Nanobody design against a cysteine-rich CPCC protein

The nanobody covered a patch of the cysteine-rich CPCC protein from Paenibacillaceae where a helix runs through a short loop into a strand, with other loops at the edges. All structures and effects on binding described here were computed, and none was measured.

Target sequence: MKCGCQNPTTDLKLEADFLTDPIWCTICGYNLDPEDLSISPELLEIIEDWVSRYGEWIDIDTDTLVDRGIELEDEHNKEGIKIYEKLKIELGFKYELIYSPSVSARSYTNK

Starting nanobody: QVQLQESGGGLVQAGGSLRLSCAASGNTSSDDDNGWYRQAPGKEREFVAGIAADKEWSADSVKGRFTISRDNAKNTVYLQMNSLKPEDTAVYYCAAEDEETDPLYWGQGTQVTVSS

Numbering is sequential along each chain and follows no antibody scheme. At the start, the binder's Asp33, Tyr37, Glu97 and Leu104 surrounded target Phe93, while its Trp57 lay along target Lys94, Tyr95 and Glu96. Each variant was built from and compared with the working design, the best one so far.

Changing Trp57 to Arg in CDR2 was predicted to weaken binding greatly. The tryptophan had rested against target Thr10, Lys94, Tyr95 and Glu96 and hydrogen-bonded to the backbone of Gly92 and Tyr95. With arginine, the binder could not be placed reliably. A flexible, charged chain probably could not replace the broad indole ring.

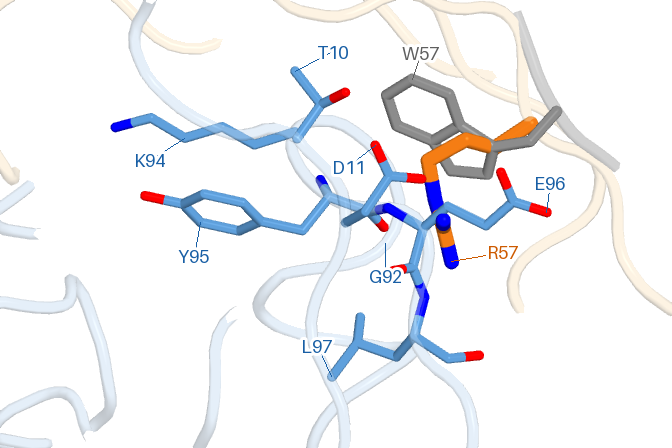
Trp57 to Arg on the earlier pose, with the old side chain gray, the new one orange, and target residues including Thr10, Lys94, Tyr95 and Glu96 blue. Throughout, dashed lines are the polar contacts of just the one model drawn; the text follows the consensus of the predictions, so the two can differ.

Gly50 to Asn in CDR2, with Leu104 to Ser in CDR3, ranked far worse. Gly50 had grazed target Gly92 and Phe93, and Leu104 had leaned on the Phe93 ring. No dependable complex emerged. Crowding at position 50 or lost nonpolar contact at 104 could have been responsible.

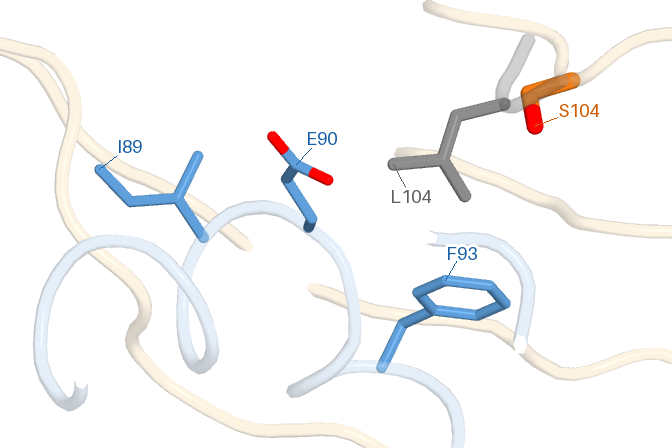
Leu104 to Ser on the earlier pose, beside target Ile89, Glu90 and Phe93.

In CDR1, Asp33 to Tyr with Gly35 to Gln gave a large predicted loss. Asp33 had sat against target Phe93 and Lys94, with Gly35 just reaching Phe93. The variant's placement was uncertain. Both edits added bulk near the same ring, perhaps more than would fit.

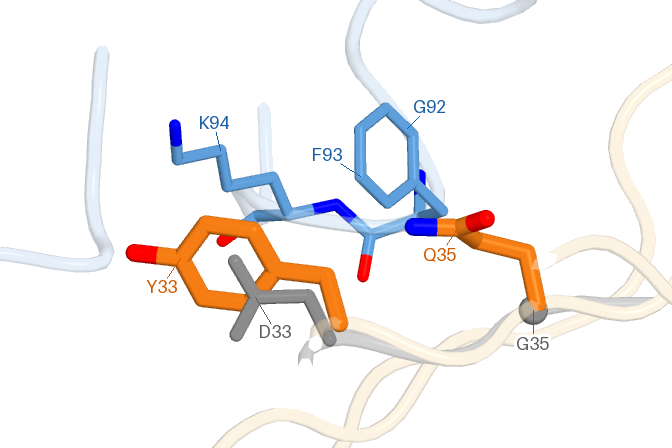
Asp33 to Tyr and Gly35 to Gln on the earlier pose, with target Gly92, Phe93 and Lys94.

Leu104 to Thr left predicted affinity about the same. Threonine kept the contact with target Phe93, suggesting that a smaller branched side chain sufficed. Binder Phe47 and Glu97 gained packing against target Phe93 and Lys94 respectively, while binder Lys63 lost its salt bridge to target Glu96. The edit was not kept.

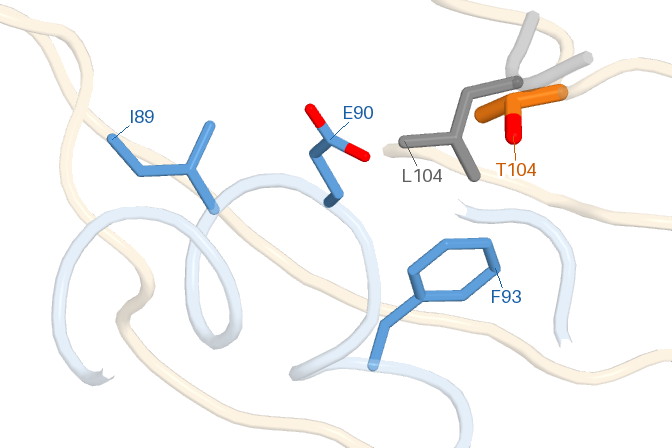
Leu104 to Thr, with target Ile89, Glu90 and Phe93.

Gly35 to Ala was strongly disfavored by the calculation. The glycine had only brushed target Phe93, yet one added methyl group left the binder without a reliable position. Glycine probably made room for the ring, or allowed a backbone shape that alanine would strain.

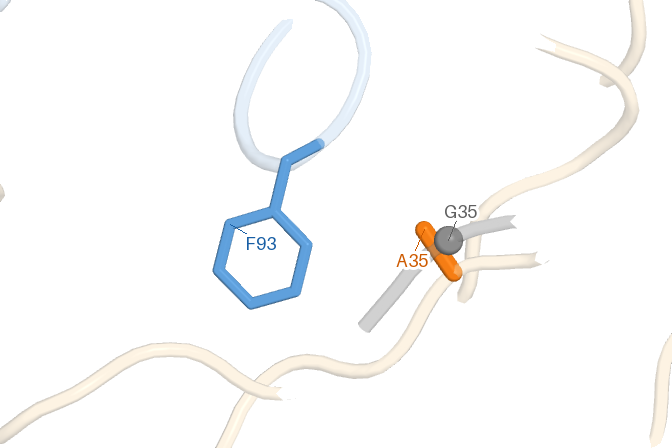
Gly35 to Ala, beside target Phe93.

With Gly50 to Tyr, predicted affinity decreased sharply. Light contact with target Gly92 and Phe93 gave way to an uncertain binding arrangement. The target loop approached the binder closely here, and a large ring may have blocked it. The starting nanobody remained the working design.

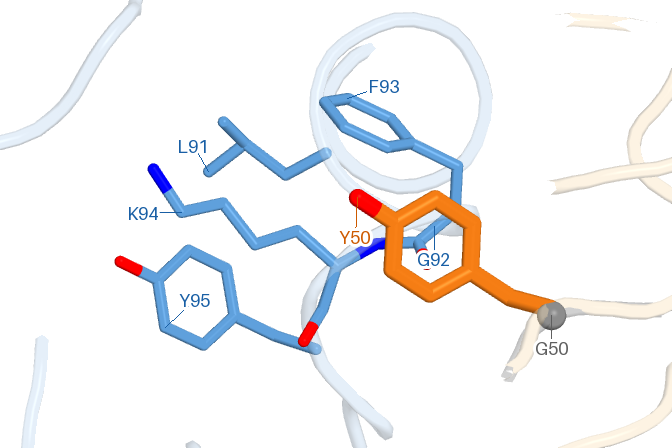
Gly50 to Tyr on the earlier pose, with target residues Leu91 through Tyr95.

Asp33 to Ser with Leu104 to Val was predicted to strengthen binding, and both edits entered the working design. Serine still met target Phe93 and Lys94, and valine still met Phe93. The contact changes elsewhere matched those of the neutral Leu104 to Thr edit, so they did not explain the gain. Removing a charge beside the nonpolar ring may have helped, but neither edit was tested alone.

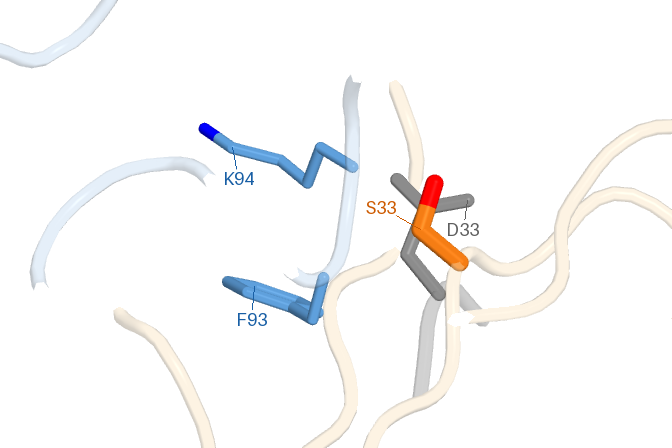
Asp33 to Ser, with target Phe93 and Lys94.

Trp57 to Leu, paired with Glu99 to Trp in CDR3, ranked far worse. Trp57 had covered target Lys94, Tyr95 and Glu96, whereas Glu99 had made no consistent contact. The new complex was too uncertain to interpret. Leucine offers less flat surface than tryptophan, a likely cause given the arginine result, although the second edit may have contributed.

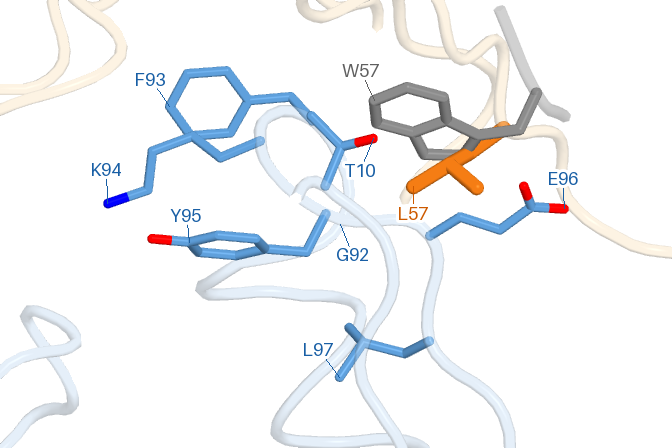
Trp57 to Leu on the earlier pose, with target Thr10 and Gly92 through Leu97.

The calculation strongly disfavored Ser33 to Thr with Gly35 to Leu. Both original residues had bordered target Phe93, and the variant found no trustworthy fit. Since even alanine had been poorly tolerated at position 35, leucine was the likelier cause.

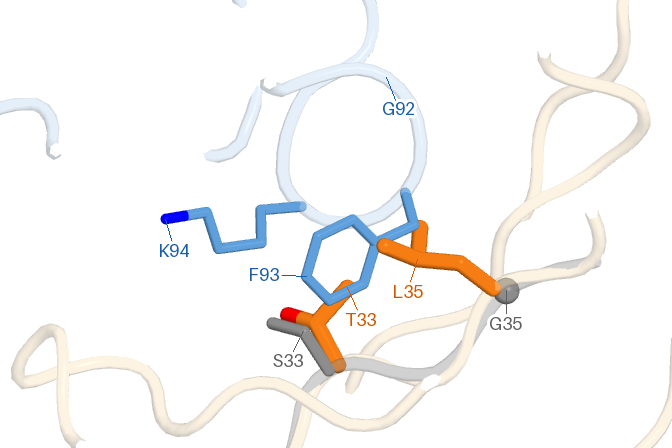
Ser33 to Thr and Gly35 to Leu on the earlier pose, near target Gly92, Phe93 and Lys94.

Asn34 to Ser in CDR1, with Ala52 to Pro in CDR2, brought a predicted gain, and both were carried forward. Position 34 still only skimmed target Phe93. Alanine had scarcely reached target Thr10 and Lys94, but proline packed against both and against Tyr95. Binder Trp57 traded packing on target Lys94 for Lys88 and Leu97, and binder Phe47 left target Phe93. The proline ring plausibly filled a gap, though its effect was not separated from the serine's.

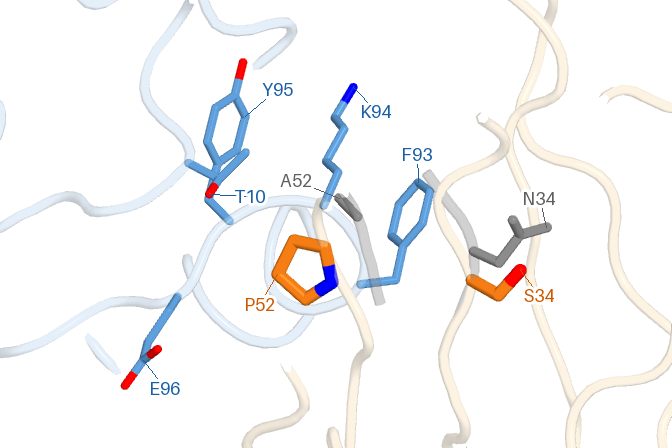
Ala52 to Pro and Asn34 to Ser, with target Thr10 and Phe93 through Glu96.

Ser33 to Pro increased predicted affinity and joined the working design. Proline retained the contacts with target Phe93 and Lys94, and binder Pro52 now reached Phe93 too. A compact nonpolar ring probably suited this aromatic neighbor better than a hydroxyl did, and it may also have steadied CDR1.

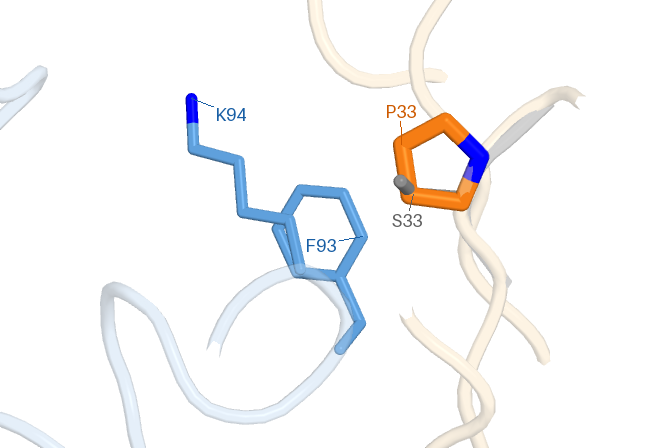
Ser33 to Pro, beside target Phe93 and Lys94.

Ser34 to Pro, with Glu97 to Lys in CDR3, was predicted to weaken binding greatly. Glu97 had formed a salt bridge with target Lys94. Lysine lost that pairing, although it stayed against target Phe93 and hydrogen-bonded to the backbone of target Ser38. Pro34 made no lasting contact, and binder Pro33 and Tyr37 both lost their packing on Phe93, with Pro33 also leaving Lys94. New contacts from binder Asp32 to target Lys94 and binder Ala53 to target Thr10 did not compensate. Charge repulsion and a distorted CDR1 were both plausible causes.

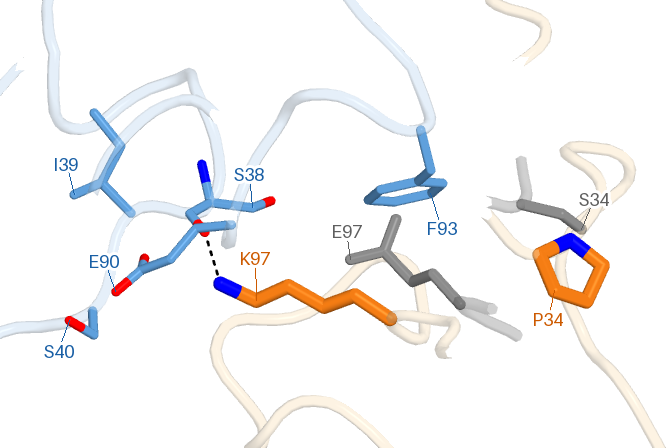
Glu97 to Lys and Ser34 to Pro, with the old binder laid onto the new pose, near target Ser38, Glu90 and Phe93.

Asp102 to Asn in CDR3 ranked about level with the working design and was not adopted. The aspartate had lightly touched target Ser38, and asparagine made similarly faint contact with Ser38 and Lys94. The charge seemed to matter little at this edge of the interface.

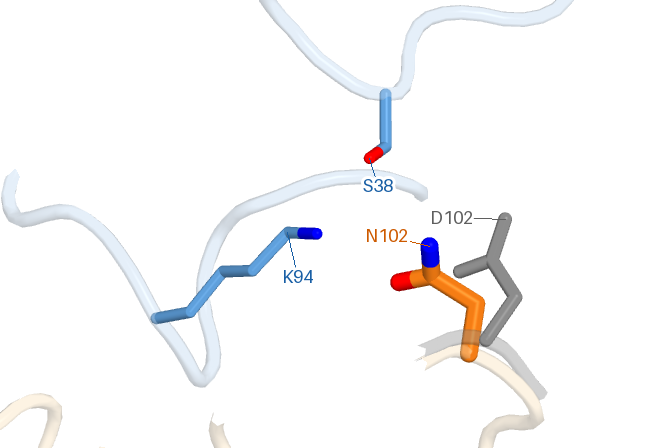
Asp102 to Asn, with target Ser38 and Lys94.

Pro52 to Asp with Lys55 to Arg, both in CDR2, produced a large predicted loss. Pro52 had nestled among target Thr10, Phe93, Lys94 and Tyr95, and Lys55 had formed a salt bridge with target Glu96. The variant could not be positioned with confidence. Arginine preserves the positive charge, so replacing the packed proline with a carboxylate was the more likely cause.

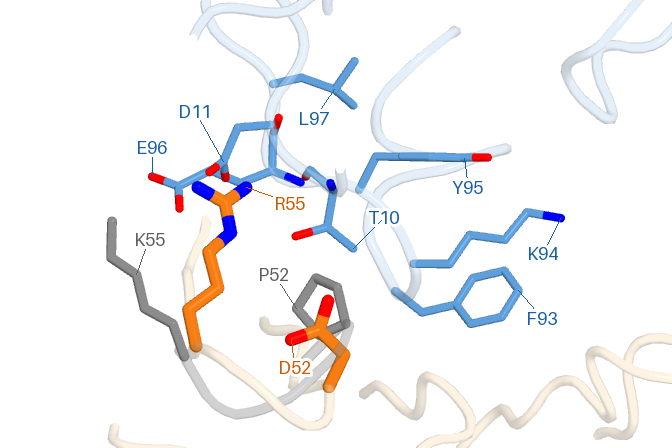
Pro52 to Asp and Lys55 to Arg on the earlier pose, with target Thr10, Asp11 and Phe93 through Leu97.

Gly35 to Glu with Trp57 to Ser ranked far worse. Gly35 had adjoined target Phe93, and Trp57 had stretched from target Lys88 in the helix to Leu97 in the strand. No convincing arrangement remained. Either edit might have been enough, since single changes at both positions had already caused large predicted losses.

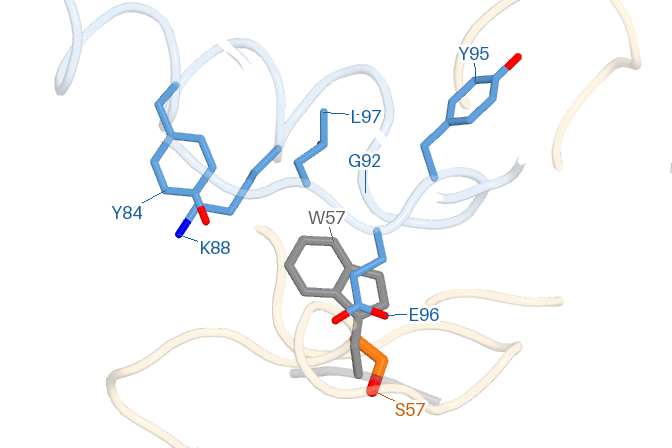
Trp57 to Ser on the earlier pose, with target Tyr84, Lys88, Gly92 and Tyr95 through Leu97.

For Gly50 to Gln with Glu97 to Asp, predicted affinity decreased steeply. Gly50 had lain beside target Gly92 and Phe93, while Glu97 had touched Phe93 and paired with target Lys94. The new contacts could not be established. Glutamine may have crowded the target loop, and aspartate, though still negative, may have been too short for the salt bridge.

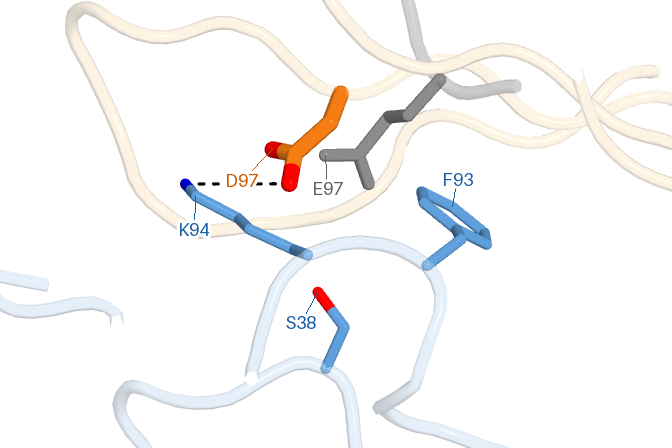
Glu97 to Asp, with target Ser38, Phe93 and Lys94.

The best design overall was the one reached with Ser33 to Pro. Its net edits from the start were Asp33 to Pro, Asn34 to Ser, Ala52 to Pro and Leu104 to Val. It ranked far better than the starting nanobody, and its interface was predicted with moderate confidence.

Final nanobody: QVQLQESGGGLVQAGGSLRLSCAASGNTSSDDPSGWYRQAPGKEREFVAGIPADKEWSADSVKGRFTISRDNAKNTVYLQMNSLKPEDTAVYYCAAEDEETDPVYWGQGTQVTVSS

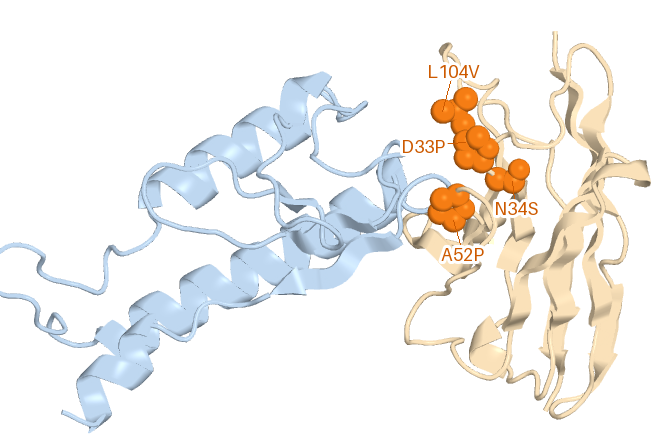
The whole final complex, with the target pale blue, the binder pale orange and the side chains that differ from the start as orange spheres.

The predictions favored a binder that enclosed target Phe93 in a close-fitting, largely nonpolar pocket, lined by Pro33, Tyr37, Pro52 and a branched residue such as Val104. Alongside it, they favored the broad ring of binder Trp57 across the target's loop and strand. Framework residues Tyr37 and Phe47 met the end of the target helix, though neither was varied. Opposite charges completed the modelled interface, with binder Glu97 facing target Lys94 and binder Lys55 facing target Glu96.

The calculations also favored keeping glycine at binder positions 35 and 50, despite their faint contacts, because every variant with a side chain at either ranked far worse. Replacing Trp57 was similarly disfavored. On the less direct evidence of paired edits, a positive charge at 97, a negative charge at 52 and proline at 34 also appeared best avoided.